User: A lone tryptophan sits in a strand of my target, a lipoyl-binding domain-containing protein from Pseudomonas syringae. How does this nanobody meet the surface around it?

Target: MSLNAAGPASESAGPSEAVDPQAVLTPVAGSLHTWVVEDGESVSAGQVIAVVEAMKMETSVLAPCAGDVNITQPAGTYLEAGSLIGRIKTVN

Starting nanobody: QVQLQESGGGLVQAGGSLRLSCAASGNIFNVIADGWYRQAPGKEREFVAGILSSGSTNYADSVKGRFTISRDNAKNTVYLQMNSLKPEDTAVYYCAVVLQRRGSRYGFDRYWGQGTQVTVSS

This is the structural model for those sequences.
Amino acid sequence: MSLNAAGPASESAGPSEAVDPQAVLTPVAGSLHTWVVEDGESVSAGQVIAVVEAMKMETSVLAPCAGDVNITQPAGTYLEAGSLIGRIKTVN
Amino acid sequence: QVQLQESGGGLVQAGGSLRLSCAASGNIFNVIADGWYRQAPGKEREFVAGILSSGSTNYADSVKGRFTISRDNAKNTVYLQMNSLKPEDTAVYYCAVVLQRRGSRYGFDRYWGQGTQVTVSS
């Protein structure tokens, strides 16, 4: 039995917003430097799928779950933290 | 123009360890990321571990805590240390490198190795 308790610390208190488990969100503000997978490519959870650059630092964007990536923002786009840049379409 | 050569695969007992190497040669220009993938018979190729040029690493959940990716930039070689191996780790392991496409601000090219067999006996 594997219980990931809601223990996430304190559920997003206040507005208990559900995290969209298929949304690909940037972890930091910066330029979407490179997608490292093709649109439609099958990816695994935790796989690096894009790189965001800010102030000469690279940060990986990871696939939140397994499935086929749907890219919605092109490389070169400047992004705020938490921006949606794609979604993972789970496969049957 | 870029060639990847995996080595280090083989047969090992469950609970054992192996270290895979992936040596890159050719016109290596601007490495963005390296990765290890695997494909078991009858299954799709799946991501195992990745490392960015910055050194940041990430892993598939099924291997976290057991596998470690690292890179030796001087040798253009990426390693996968696999510990506590299980029969379900049996697969052909492929390395991949992602380079910035020459002449492209945002394009990339990905190159794959030929694969090395890892077999874990129970």
């Amino acid at each position: 039995m594997s219980l990931n308790a809601a223990g996430p610390a304190s559920e997003s208190a206040g507005p208990s917003e559900a995290v969209d488990p298929q949304a690909v969100l940037t972890p930091v503000a910066g330029s979407l430097h490179t997608w490292v997978v093709e649109d439609g490519e099958s990816v695994s959870a935790g796989q690096v799928i894009a790189v965001v650059e800010a102030m000469k630092m690279e940060t990986s964007v990871l696939a939140p779950c397994a499935g086929d990536v749907n890219i919605t923002q092109p490389a070169g786009t400047y992004l705020e933290a938490g921006s949606l840049i794609g979604r993972i379409k789970t496969v049957n | 123009q870029v060639q990847l050569q995996e080595s280090g695969g083989g047969l090992v007992q469950a609970g054992g360890s192996l270290r895979l190497s992936c040596a890159a040669s050719g016109n290596i220009f601007n490495v963005i990321a390296d990765g290890w993938y695997r494909q078991a018979p009858g299954k799709e190729r799946e991501f195992v571990a990745g490392i960015l040029s910055s050194g940041s690493t990430n892993y598939a959940d099924s291997v976290k805590g057991r596998f470690t990716i690292s890179r030796d930039n001087a040798k253009n070689t990426v390693y996968l240390q696999m510990n506590s191996l299980k029969p379900e780790d049996t697969a052909v392991y492929y390395c991949a490198v992602v380079l910035q496409r020459r002449g492209s601000r945002y394009g990339f090219d990905r190159y794959w190795g030929q694969g090395t067999q890892v077999t874990v006996s129970s």

Model: Every structure and binding outcome here is a computer prediction, not a measurement. With each chain numbered sequentially, the nanobody's CDR3 lies along the target's Trp35 and its neighbours, from Thr34 to Glu38, and reaches Glu41. CDR1 touches target Thr34, while CDR2 and framework Phe47 cover a patch that includes target Gly46, Val48, Glu58 and Ser60.

User: What does S56D do in CDR2?

Model: The mutant is about as likely to bind, by the model. Binder Ser56 only grazes target Ser60, and the aspartate only grazes target Glu58, suggesting a peripheral position. Hydrogen bonds from binder Asn58 and Arg110 to the target backbone disappear without evident cost. The starting sequence remains the working design.

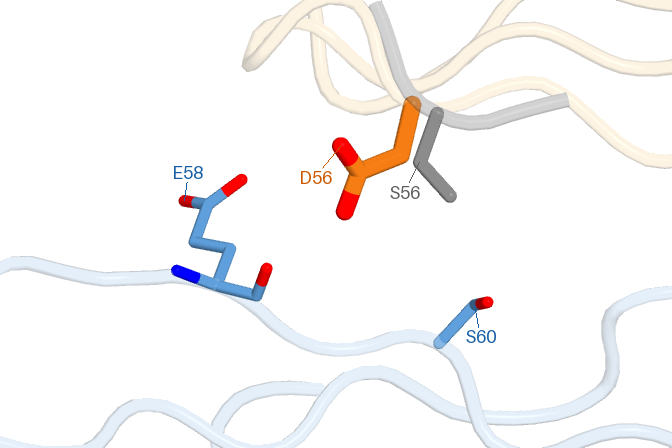
S56D near target Glu58 and Ser60, with the old side chain gray, the new one orange and target residues blue. Here and below, any dashes link polar atoms that lie close in one sampled model; the text follows the consensus of the predictions, so the two can differ.

User: And Q100R+R110K in CDR3?

Model: The model makes this mutant more likely to bind, and it becomes the working design. Binder Gln100 has no steady contact, whereas arginine brushes target His33 and Thr34. Lys110 keeps the arginine's salt bridge to target Glu41 and hydrogen bond to the Val36 backbone, and also rests against Glu38 and Glu41.

Elsewhere, binder Ala33 meets target Val36, Ser54 replaces Ser53 in bonding to target Glu58, and Ile32 and Leu52 loosen from target Thr34 and Ser60. Neither mutation can be credited alone.

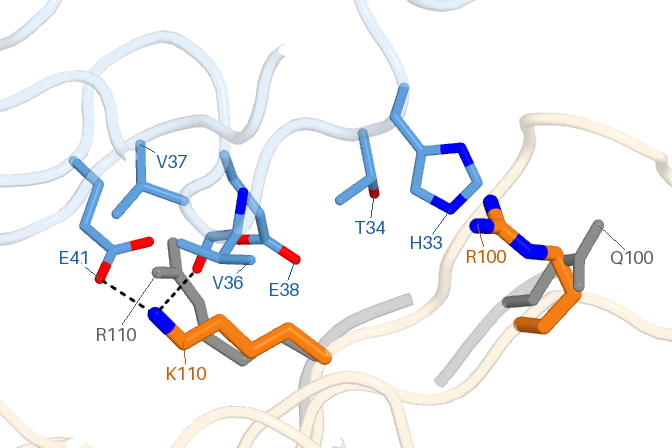
Q100R+R110K, with the old binder laid onto the new pose, near target His33, Thr34, Val36, Glu38 and Glu41.

User: What about N58D in CDR2?

Model: It is far less likely to bind, by the model, which finds no reliable pose. Binder Asn58 lies against target Val48 and hydrogen-bonds to the Gly46 backbone. Aspartate has a similar shape but lacks the amide donor, and probably brings an unwelcome charge to a hydrophobic patch.

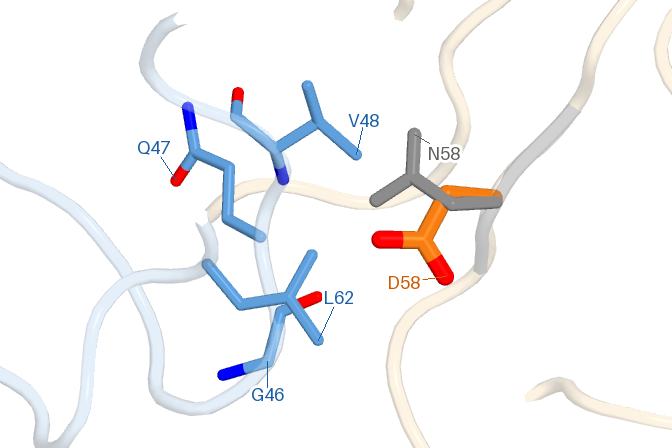
N58D laid onto the earlier design's pose, beside target Gly46, Gln47, Val48 and Leu62.

User: How does I32Y fare in CDR1?

Model: Predicted binding becomes much less likely, with no dependable placement. Binder Ile32 only skims target Thr34 and Val36, so little contact is at stake. The tyrosine ring may simply be too large for the gap.

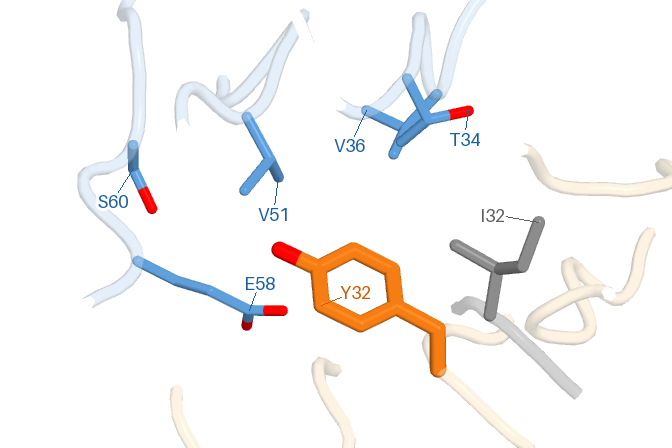
I32Y among target Thr34, Val36, Val51, Glu58 and Ser60.

User: Suppose we combine L52F+F108K.

Model: That mutant is far less likely to bind, and the model cannot settle on a complex. In the working design, Leu52 in CDR2 rests on target Val51, and Phe108 in CDR3 covers target Trp35, Val37 and Glu38. Added bulk at the first position or a lost ring at the second could be responsible.

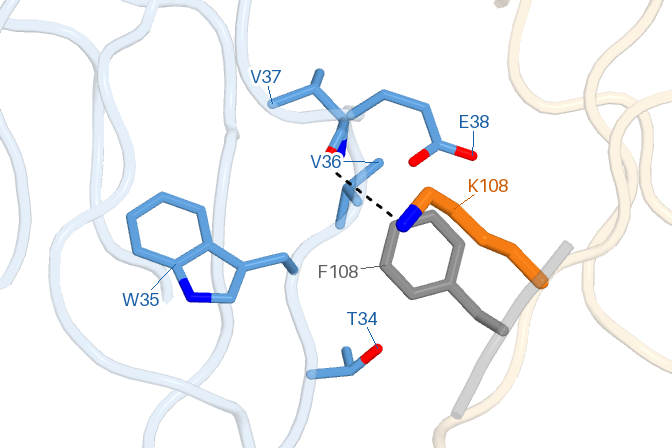
The F108K mutation beside the target stretch from Thr34 to Glu38.

User: And L52Y alone?

Model: By the model, it too is much less likely to bind, and its pose is uncertain. This time the loss belongs to binder position 52. The space where leucine meets target Val51 apparently does not suit a rigid aromatic ring.

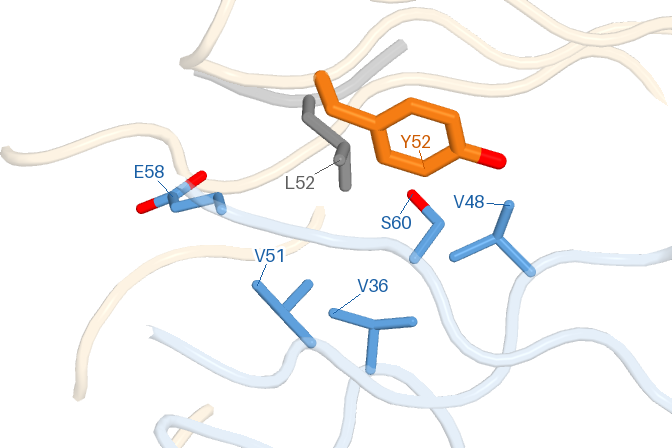
L52Y among target Val36, Val48, Val51, Glu58 and Ser60.

User: What happens with Y106H in CDR3?

Model: The predicted chance of binding is essentially unchanged. Histidine lies against target Ala75 and Gly76 just as tyrosine does, so this shallow contact seems not to need the larger ring. The working design keeps Tyr106.

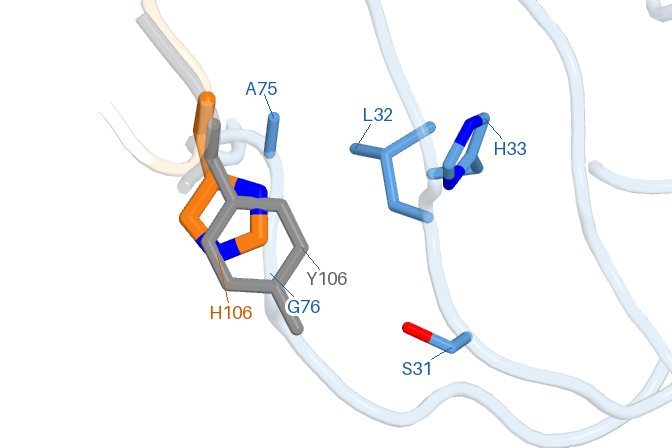
Y106H near target His33, Ala75 and Gly76.

User: How about L52H+N58H?

Model: The pair is far less likely to bind, by the model, and yields no trustworthy pose. It replaces both the leucine on target Val51 and the asparagine by target Gly46 and Val48. Either imidazole ring might fit poorly, but their effects cannot be separated.

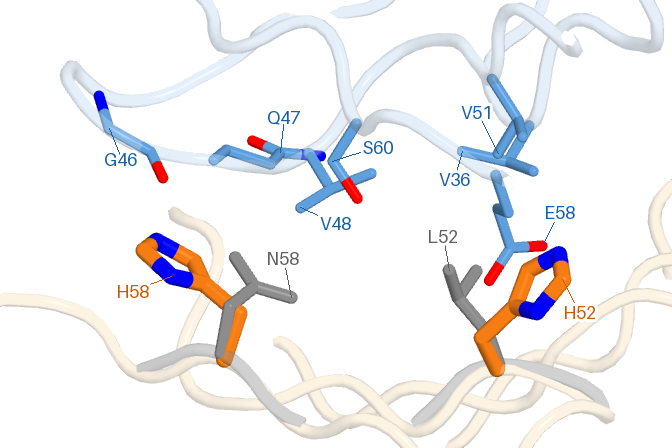
L52H+N58H laid onto the earlier design's pose, near target Gly46, Val48, Val51, Glu58 and Ser60.

User: What does V98Y do in CDR3?

Model: It leaves the nanobody much less likely to bind, with no convincing arrangement in the model. Binder Val98 sits against target Val36, a compact hydrophobic pairing. A tyrosine there probably holds the surfaces apart.

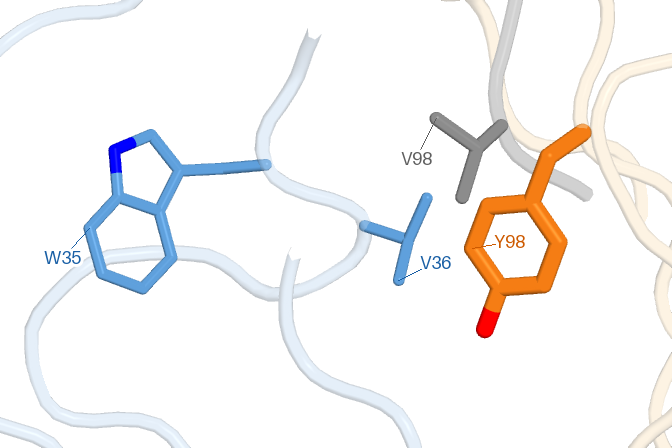
V98Y beside target Trp35 and Val36.

User: And F108G+K110I?

Model: The model rates this mutant far less likely to bind and cannot dock it with confidence. Glycine removes the ring covering target Trp35, Val37 and Glu38. Isoleucine cannot supply the lysine's salt bridge to target Glu41 or its side-chain hydrogen bonding. Either loss may contribute.

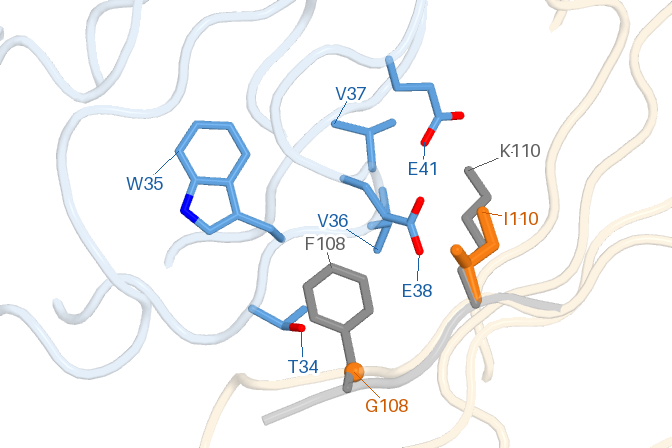
F108G+K110I laid onto the earlier design's pose, along target Thr34 to Glu38 and Glu41.

User: What about N58E?

Model: It is less likely to bind, by the model, and the pose shifts. Glutamate touches target Val48 and Leu62 but loses the asparagine's bond to the Gly46 backbone. Binder Ala33 leaves target Val36, and Lys110 loses its bond to that residue's backbone and its close fit against Glu41. Both acids fare poorly here, though the longer one may have more freedom to turn its charge away.

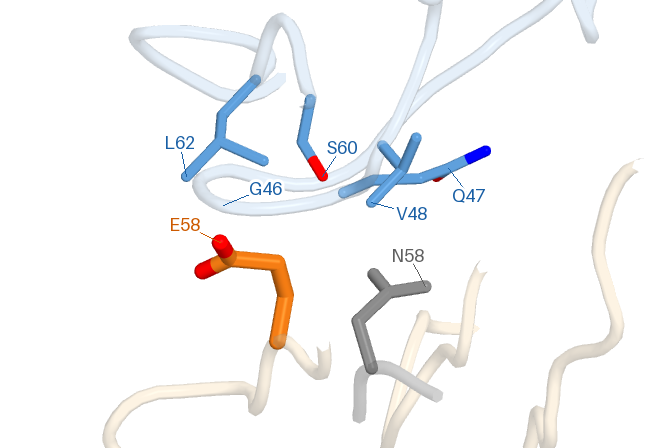
N58E near target Gly46, Gln47, Val48, Ser60 and Leu62.

User: How does A33L fare in CDR1?

Model: This mutant is more likely to bind, by the model, and takes over as the working design. Alanine reaches only target Val36, while leucine spans Val36 and Val48, plausibly filling a hydrophobic gap.

Binder Ile32 returns to target Thr34, and Asn58 trades its Gly46 bond for one to target Ser60 while gaining contact with Leu62. The gain comes despite binder Ser54 losing its bond to target Glu58 and Lys110 sitting less snugly against Glu41.

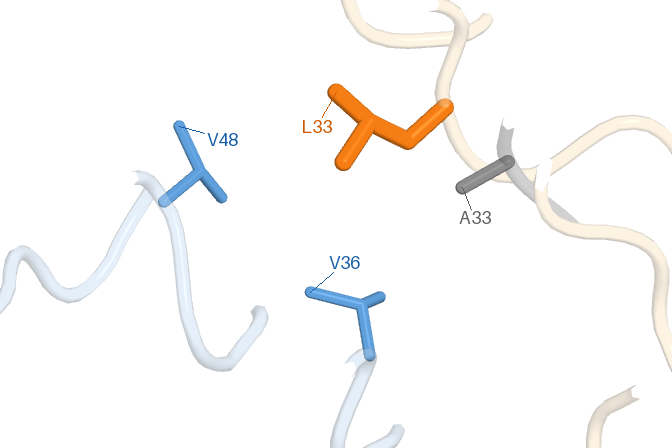
A33L beside target Val36 and Val48.

User: With that in place, what does L52T do?

Model: The mutant is predicted to be less likely to bind. Binder Leu52 now lightly touches target Val48, Val51, Glu58 and Ser60, but threonine reaches only Ser60. Binder Asn58 also loses hold of target Ser60 and Leu62. New contacts from binder Ile32 to target Val36 and Arg100 to His33 do not compensate, so the leucine may help support its neighbours.

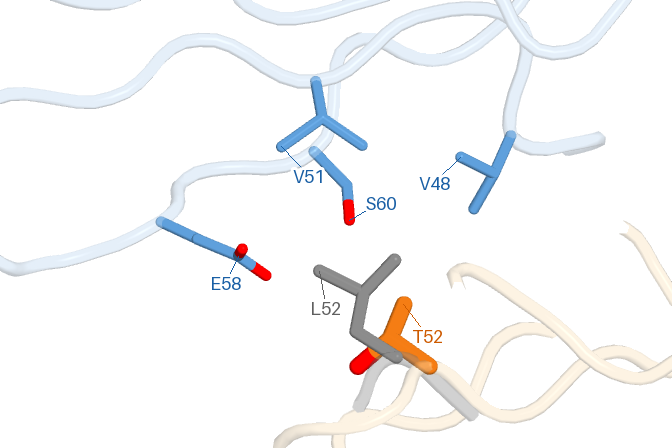
L52T near target Val48, Val51, Glu58 and Ser60.

User: And L52M+F108S?

Model: The model finds it about equally likely to bind, so the working design stands. Methionine settles against target Val48. Serine gives up the ring's spread over target Trp35 to Glu38, but hydrogen-bonds to Thr34 and the Trp35 backbone.

Binder Arg100 gains a bond to target His33 and a salt bridge to Glu58, and Tyr106 meets His33. Meanwhile binder Ile32 leaves target Thr34, and Phe47 lets go of Ser44 and Gly46. Gains and losses seem to cancel, though neither mutation is shown to be neutral alone.

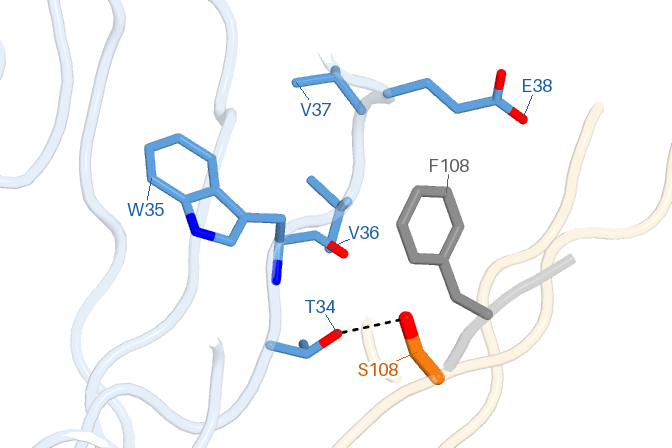
The F108S mutation beside target Thr34 through Glu38.

User: What comes of N58Y+K110Y?

Model: It is much less likely to bind, by the model, and no clear pose emerges. One tyrosine replaces the small amide fitted among target Val48, Ser60 and Leu62. The other removes the positive charge paired with target Glu41. Crowding, the lost salt bridge or both could explain it.

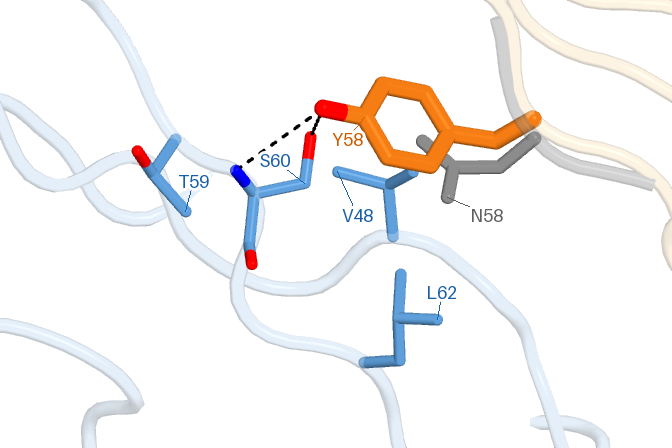
The N58Y mutation near target Val48, Thr59, Ser60 and Leu62.

User: How about F108R?

Model: By the model, this mutant is less likely to bind. Arginine forms a salt bridge with target Glu38 and hydrogen bonds to the Trp35 and Val37 backbone, but these apparently fall short of the phenyl ring's broad contact. Binder Arg100 also switches its bond from target Thr34 to His33, and Leu52 meets target Ser60.

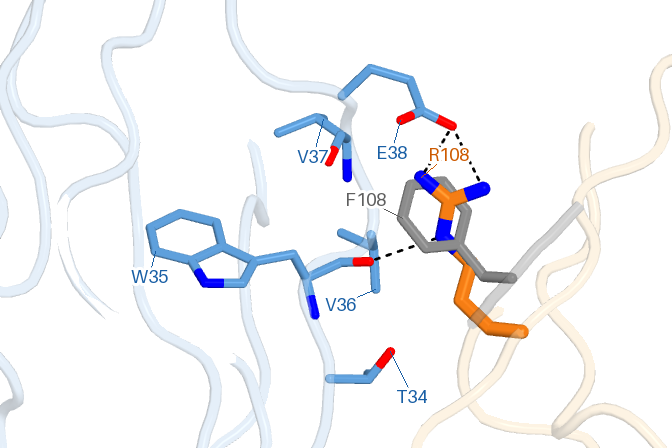
F108R along target Thr34, Trp35, Val36, Val37 and Glu38.

User: And Y106Q?

Model: The modelled likelihood of binding stays about level. Glutamine keeps the contact with target Ala75 and drops the one with Gly76, suggesting that this edge needs no ring at all. The working design retains tyrosine.

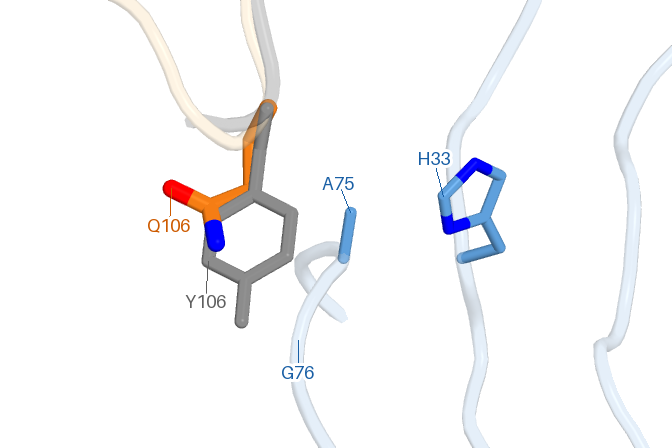
Y106Q near target His33, Ala75 and Gly76.

User: What does S53G do in CDR2?

Model: It makes the nanobody more likely to bind, by the model, and is carried into the working design. Serine and glycine both just graze target Glu58, so direct contact does not explain the gain. However, binder Ser54 regains its hydrogen bond to Glu58, and Phe47 reaches target Val48. Glycine's flexibility may let the loop seat better.

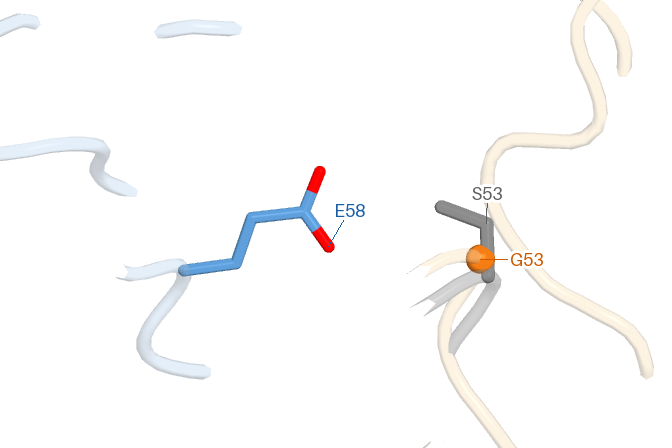
S53G beside target Glu58.

User: Which design comes out best overall?

Model: The one carrying A33L+S53G+Q100R+R110K. By the model, it is far more likely to bind than the starting nanobody, and its interface is predicted with confidence.

Final nanobody: QVQLQESGGGLVQAGGSLRLSCAASGNIFNVILDGWYRQAPGKEREFVAGILGSGSTNYADSVKGRFTISRDNAKNTVYLQMNSLKPEDTAVYYCAVVLRRRGSRYGFDKYWGQGTQVTVSS

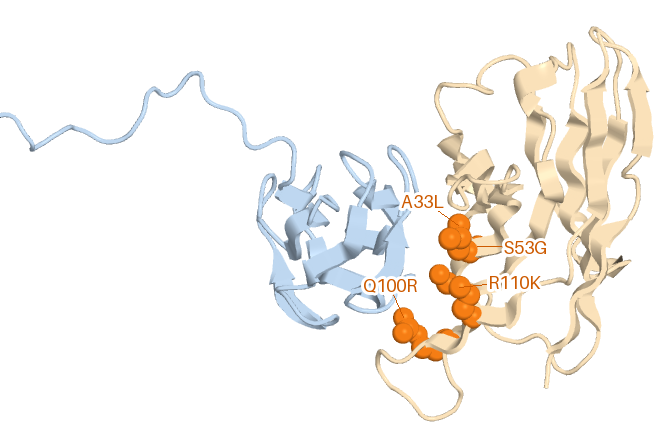
The whole final complex, with the target pale blue, the binder pale orange and side chains that differ from the start as orange spheres.

User: So what does this target want from a binder?

Model: The predictions favor aliphatic side chains on the target's Val36 and Val48, with binder Leu33 spanning both and Val98 against Val36. Framework Phe47 and Tyr37, neither of them varied, cover the neighbouring patch around target Gln47. Binder position 58 suits a neutral asparagine, touching target Val48 and Leu62 and bonding to Ser60.

Along target Trp35 to Glu38, Phe108 is favored over arginine, while serine holds level only in a pairing with Met52. Positive residues flank that stretch, with binder Lys110 reaching target Glu41 and Arg100 bonding to His33 and Thr34, though their separate worth is unknown. In CDR2, the predictions favor leucine at 52 and glycine at 53, beside the Ser54 that bonds to target Glu58. Binder positions 56 and 106 look tolerant.

They argue against acids at binder position 58, aromatic bulk at 32, 52 and 98, and shortening Leu52 to threonine. Removing the charge at 110 also looks risky, although that evidence comes only from paired mutations.